A leucine on a helix of the Enterococcus antitoxin epsilon/PezA domain-containing protein stood out in this site: the starting nanobody met it with CDR1, CDR3 and even its framework. All structures and binding outcomes here were predicted by computation, and none was measured.

Target sequence: MDYKIDYELTAKIEIINEFSYGIYNRLLNYILNNGIDKNGSNLYSAILSTLRRMLSIDLFSYNRGELDKMLIYWKNMNQYINEITDKVKTQPV

Starting nanobody: EVQLVESGGGLVQPGRSLTLSCAASGFTSRNSVMGWYRQAPGKQRELVAAILDELTHYIDSVRGRFTISRDNAKNSIYLQMNSLRPEDTALYYCARNGKSSSSDRQKLYWGQGTQVTVSS

Backbone model:
């Protein structure tokens, strides 16, 4: 058994992690800055639970085609989450 | 004004399927987290599923059986419920957090509910 460093694969995984952890942290900060529903439940917190689960996936178990799909997914989600969270930064008086 | 109207409930036999619908007005469903809650007799209202764009969440008891989805053209979300069990019997509510651009984002909005009864 040899350990080959596949720099292209490793770089792809690093980019996926950068987007996915960035999205998780941005949504977490959004929840912290905008409060929790007074009924003790927040639908955003439910979505954050899904993101937390997705961050635990072993990316080294995936082939290149699967990683390419994940990269596209996370790039698109990053843009969407930025748009959603940027829209709420300005508070109406 | 924000309004949520649920429909699609009914009486069904175990193992059958139902689709719940929630029509939203006064906001675009894509721009907020929406979800389904249910309340069985004598129990507290519990989350069932949530959706934000393509991100979904399900409680463990419905994962693999229920599917939440969104139709932007109809400004609606749905709950496809397959392999229904008697314990799924409840009043099902559509819910959303307040608008992302308003002070209401800490408020949870509810519909009137639609009854689902699964009886052997």
């Amino acid at each position: 058994m040899d350990y080959k460093i596949d720099y292209e694969l490793t770089a792809k995984i690093e980019i996926i992690n950068e987007f996915s952890y960035g999205i998780y942290n941005r949504l977490l900060n959004y929840i912290l800055n905008n409060g929790i529903d007074k009924n003790g439940s927040n639908l955003y917190s439910a979505i954050l639970s899904t993101l937390r689960r997705m961050l635990s996936i072993d990316l080294f178990s995936y082939n290149r085609g699967e990683l390419d799909k994940m990269l596209i997914y996370w790039k698109n989600m990053n843009q969407y989450i930025n748009e959603i969270t940027d829209k709420v930064k300005t508070q109406p008086v | 004004e924000v309004q949520l109207v649920e429909s699609g409930g009914g009486l069904v036999q175990p193992g059958r399927s139902l689709t719940l619908s929630c029509a939203a007005s006064g906001f675009t469903s894509r721009n907020s987290v929406m979800g389904w809650y249910r309340q069985a007799p004598g129990k507290q209202r519990e989350l069932v599923a949530a959706i934000l764009d393509e991100l979904t969440h399900y409680i463990d008891s419905v994962r693999g059986r229920f599917t939440i989805s969104r139709d932007n053209a109809k400004n609606s979300i749905y709950l496809q419920m397959n392999s229904l069990r008697p314990e799924d019997t409840a009043l099902y509510y559509c819910a959303r957090n307040g608008k992302s651009s308003s002070s209401d984002r800490q408020k949870l909005y509810w519909g009137q509910g639609t009854q689902v009864t699964v009886s052997s």

That leucine is target L43, with numbering sequential along each chain rather than by an antibody scheme. Each mutant was compared with the template, meaning the best design up to that point.

## Mutant 1: S101W

For S101W, we'd expect weaker binding than the template's. This CDR3 serine had no lasting contact with the target, and the mutant could not be placed reliably, so the contacts left the loss unexplained.

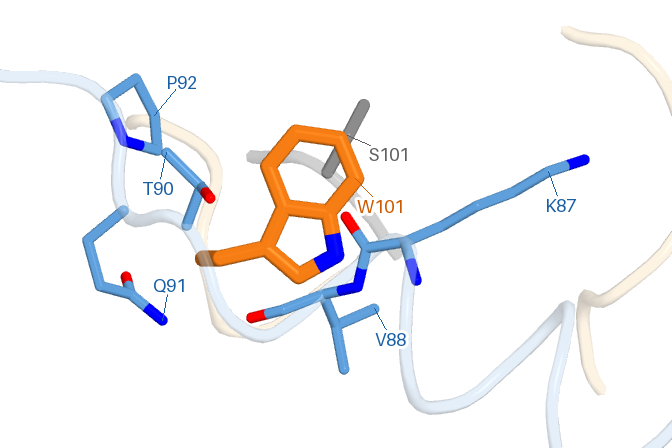
S101W overlaid on the template's pose near target K87, V88 and Q91, with the old side chain gray, the new one orange and target residues blue. These views use one predicted model apiece and draw its polar contacts as dashes; the text counts only contacts that most of the models share.

## Mutant 2: N97T

The N97T binder should bind far less avidly than the template. In CDR3, N97 had hydrogen-bonded to the backbone of target L43 and rested against L43 and Y44. The shorter threonine may have been unable to keep that bond, though there was no trustworthy pose to check.

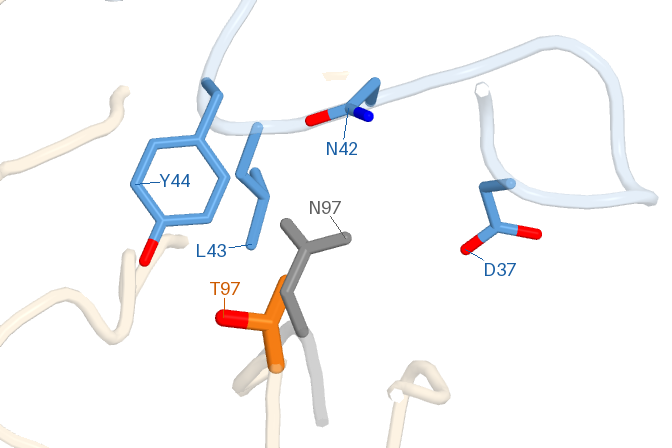
N97T overlaid on the template's pose, beside target L43 and Y44.

## Mutant 3: A50G

With A50G, the predicted grip was much worse. This CDR2 alanine had only grazed target L43, A46 and I47, and the mutant's placement was uncertain. Glycine removes a methyl group and frees the backbone, which may have loosened the base of the loop.

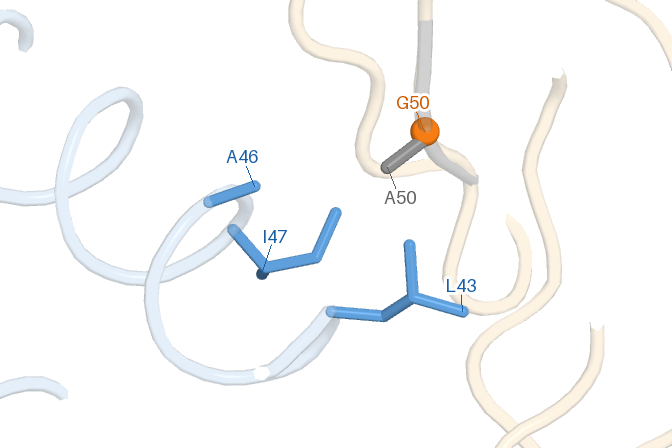
A50G overlaid on the template's pose, beside target L43, A46 and I47.

## Mutant 4: L55V

L55V badly underperformed the template in the prediction. In CDR2, L55 had nestled against target I47, L51 and M77. The mutant gave no dependable pose, but valine is shorter and branches nearer the backbone, so it probably fell short of this hydrophobic patch.

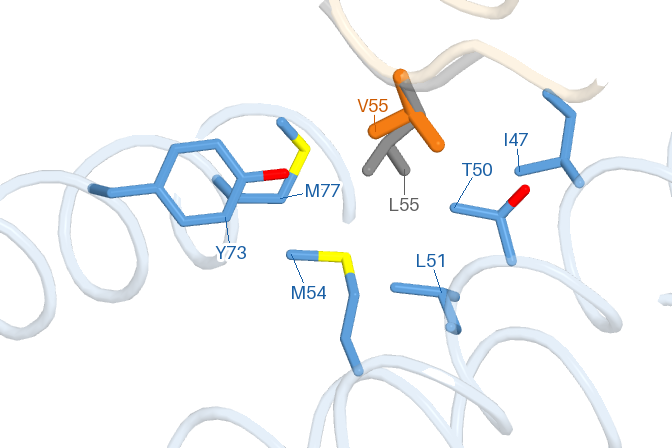
L55V overlaid on the template's pose, facing target I47, L51 and M77.

## Mutant 5: R96M

Expected binding for R96M was far weaker than the template's. This CDR3 arginine had merely brushed target L43, and the mutant had no convincing placement. So slight a contact did not explain the drop; the arginine may have supported the loop's shape.

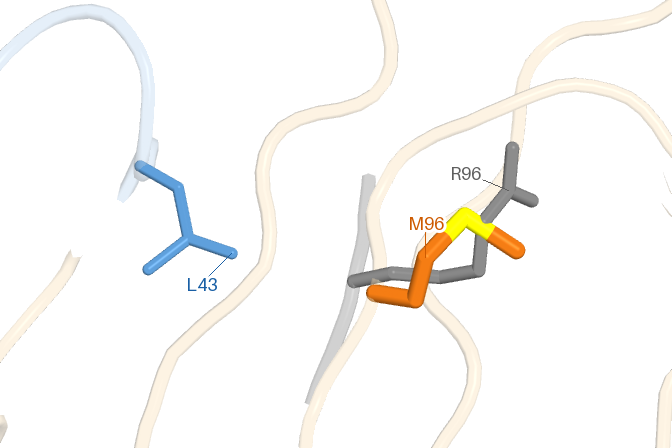
R96M overlaid on the template's pose, near target L43.

## Mutant 6: N97V

The N97V binder should bind far more avidly, and it became the template. Valine gave up asparagine's contacts with target L43, including the backbone hydrogen bond, and sat against G40 and Y44. The pose shifted: binder N31 reached target Y80 and I84, and binder S32 hydrogen-bonded to target Y44. Binder R30 let go of target Y80, and binder V33 of target I47.

Threonine has nearly valine's shape yet had fared poorly, which suggests that this spot preferred a methyl to a hydroxyl.

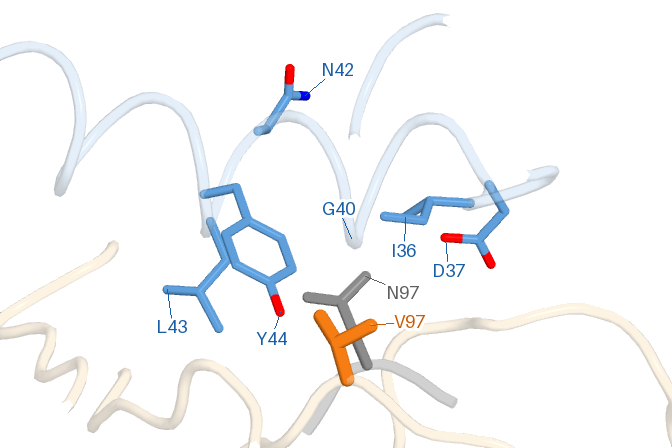
N97V beside target G40, L43 and Y44.

## Mutant 7: D53I

With D53I, the modelled grip improved, and the mutation joined N97V in the template. The CDR2 aspartate had lain against target M77 and Y80; isoleucine kept both and added I81 and I84. Replacing a charge on this greasy surface plausibly outweighed the contacts lost, those of binder N31 and L52 with target Y80 and of binder R105 with target D37.

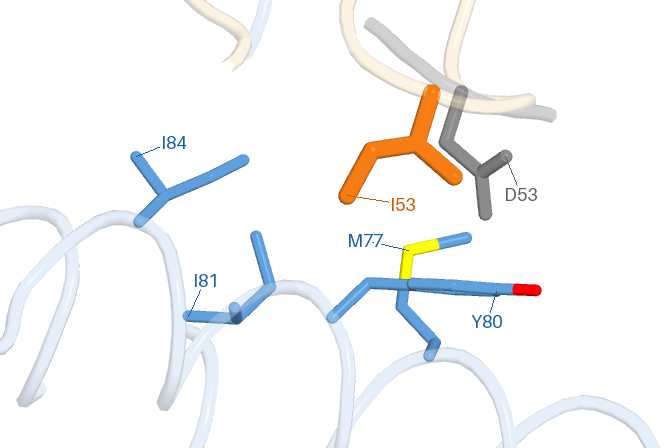
D53I beside target M77, Y80, I81 and I84.

## Mutant 8: L52F

L52F was computed to fall far below the template. The CDR2 leucine had touched target L27 and I47. Phenylalanine kept I47, left L27 and reached I81 and I84, both of which binder I53 lost. The ring seemingly displaced its neighbour, and new contacts from binder N31 to target E83 and binder E54 to target Y73 did not compensate.

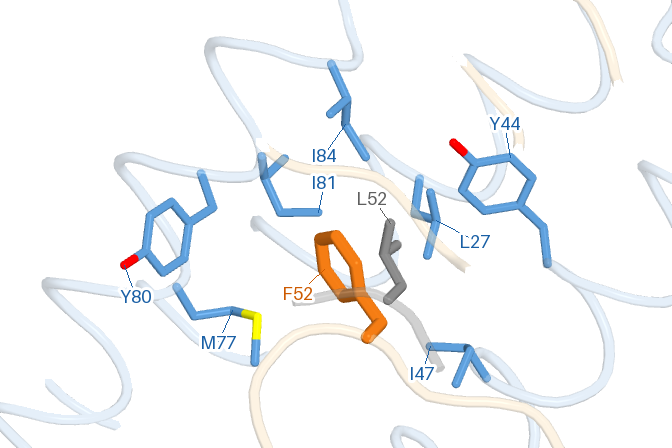
L52F among target L27, I47, I81 and I84.

## Mutant 9: R30S

For R30S, we'd expect much weaker binding than the template's. The CDR1 arginine had lightly touched target E83, whereas serine held no steady contact, although binder E54 gained one with target Y73. Lost attraction to the glutamate was a possible cause, but the contact was faint for so large an effect.

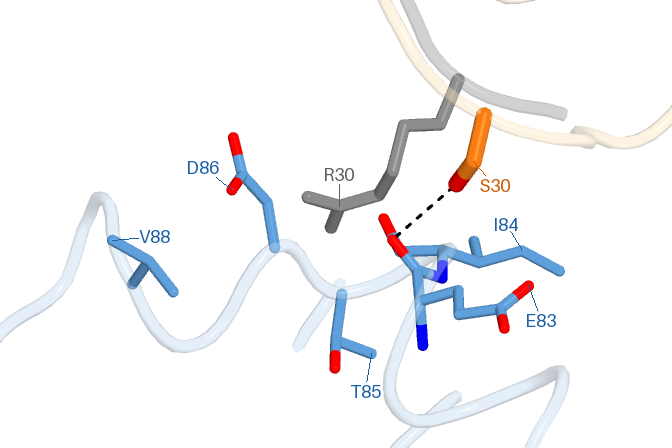
R30S near target E83, I84 and D86.

## Mutant 10: I51E

The I51E binder should bind far less avidly than the template. Both residues at this CDR2 position just skimmed target I47, so the contacts offered no explanation. This side chain usually faces a nanobody's core, where a charge would be costly.

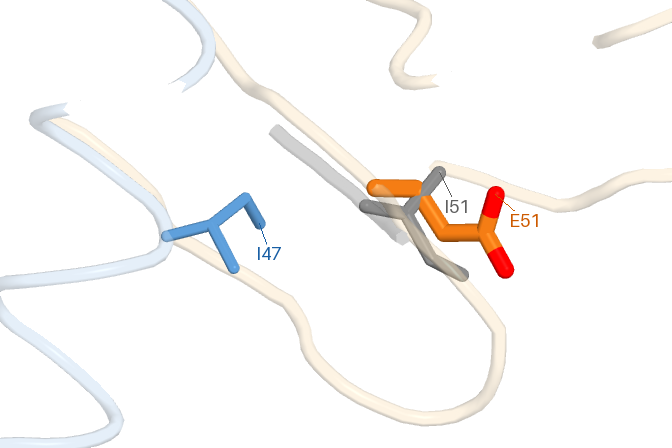
I51E near target I47.

## Mutant 11: K99P

With K99P, the predicted grip was worse. Neither residue at this CDR3 position engaged the target consistently. Binder Q106 gained a backbone hydrogen bond with target G35, but binder S32 lost its bond to target Y44. Proline's rigidity may have reshaped the loop and disturbed nearby CDR1.

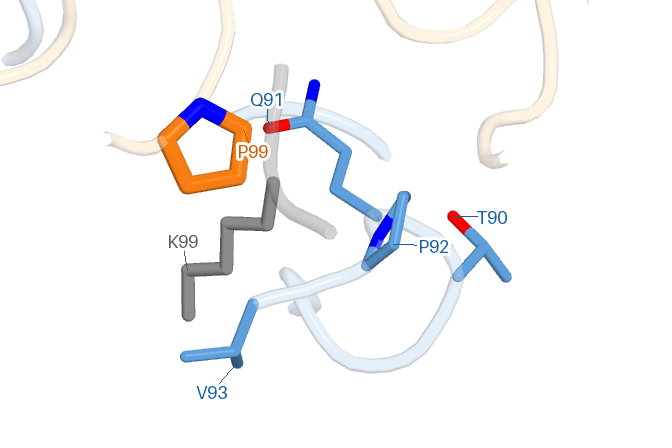
K99P near target T90, Q91, P92 and V93.

## Mutant 12: N31I

N31I outperformed the template in the prediction and was carried forward with N97V and D53I. The CDR1 asparagine had contacted target I84, while isoleucine spanned Y80 and I84, a nonpolar surface that likely suited it better than an amide. Binder I53 ceded its contact with target I84, and binder K107 settled against target D37.

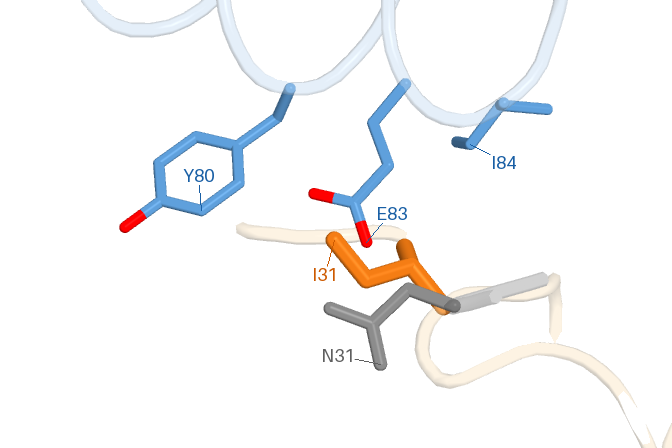
N31I beside target Y80, E83 and I84.

## Mutant 13: H57V

Expected binding for H57V was far weaker than the template's. The CDR2 histidine had leaned on target A46 and hydrogen-bonded to its backbone and to target S49. Valine kept the packing but cannot form those side-chain bonds, which probably accounted for the loss.

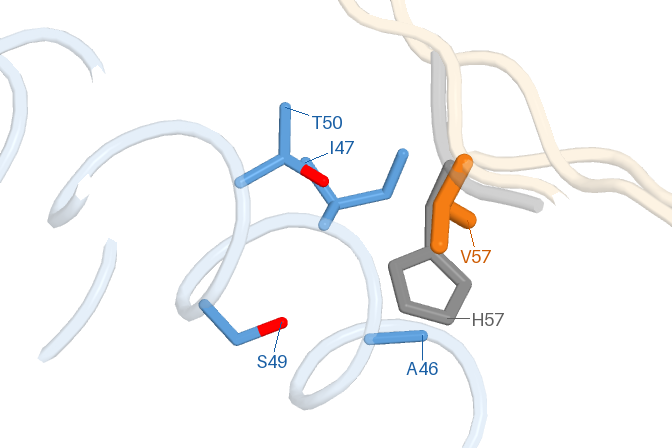
H57V beside target A46 and S49.

## Mutant 14: I51M

The I51M binder should bind less avidly than the template. Methionine, like isoleucine, made only glancing contact with target I47, again leaving the result unexplained. A milder penalty than glutamate's would fit a structural position that needs a hydrophobe and prefers isoleucine's shape.

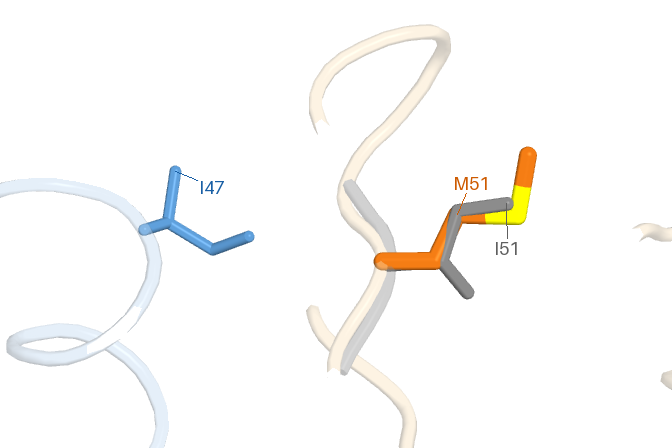
I51M near target I47.

## Mutant 15: V97L

With V97L, the modelled grip was worse. Leucine retained valine's contacts with target G40 and Y44 and added I36. However, target Y44 lost its hydrogen bond from binder S32 and its contact with binder L52, and binder Q106 lost its backbone bond with target D37. The extra bulk may have nudged the surfaces out of register.

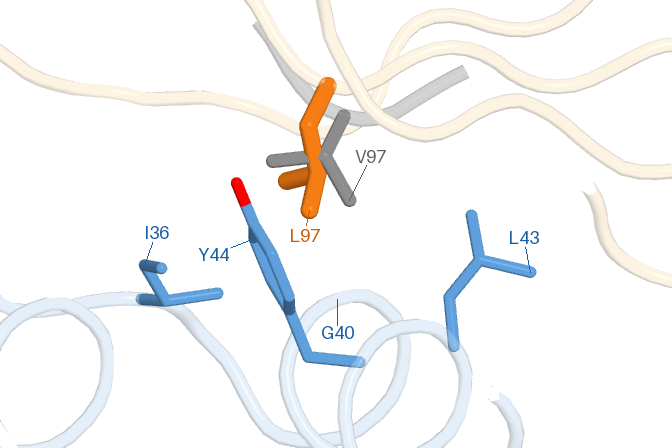
V97L among target I36, G40 and Y44.

## Mutant 16: V33I

V33I was predicted to underperform the template. In CDR1, isoleucine kept valine's contacts with target L43 and Y44 and added I47. Binder A50, Q106 and L108 also picked up target L43, Y30 and G40, respectively. Yet the same links to target Y44 and D37 vanished as with V97L, suggesting that they mattered more than the added packing.

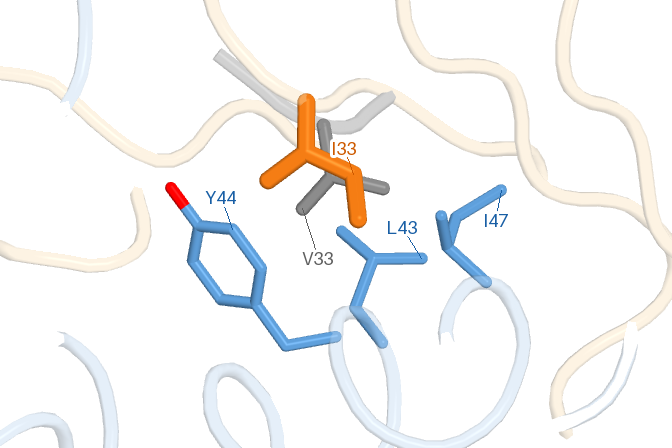
V33I beside target L43, Y44 and I47.

## What the predictions favor

The best design combined N31I, D53I and N97V, and was predicted to bind far better than the start, with a confidently modelled interface.

Final sequence: EVQLVESGGGLVQPGRSLTLSCAASGFTSRISVMGWYRQAPGKQRELVAAILIELTHYIDSVRGRFTISRDNAKNSIYLQMNSLRPEDTALYYCARVGKSSSSDRQKLYWGQGTQVTVSS

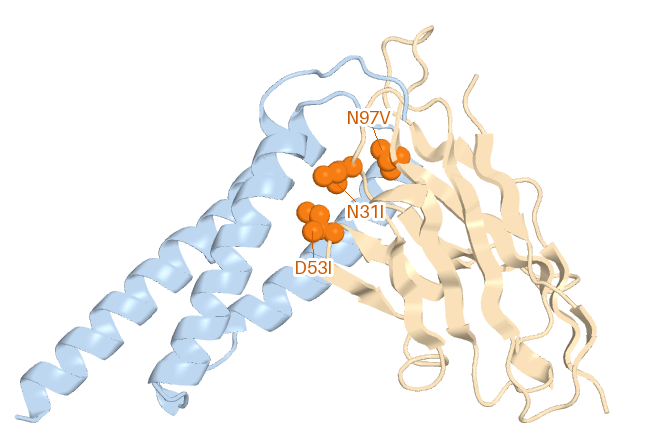
The final complex, with the target pale blue, the binder pale orange and the N31I, D53I and N97V side chains as orange spheres.

The predictions favor aliphatic side chains against this target's hydrophobic helices. Binder I31 and I53 together covered target M77, Y80, I81 and I84, while binder L52 and L55 lay against target I47 and its neighbours. Near target Y44, they favor compact valines at binder positions 33 and 97, with the hydrogen bond from binder S32 intact.

Polar groups mattered too. The models favor keeping binder H57 for its bonds to target A46 and S49, and binder R30, which formed a salt bridge with target E83 in the final complex.

They argue against extra bulk at binder positions 33, 52 and 97, a shorter side chain at 55, and the polar residues seen at 31, 53 and 97. They also favor retaining binder A50, I51, R96, K99 and S101, where every replacement tried lowered predicted binding despite little direct contact with the target.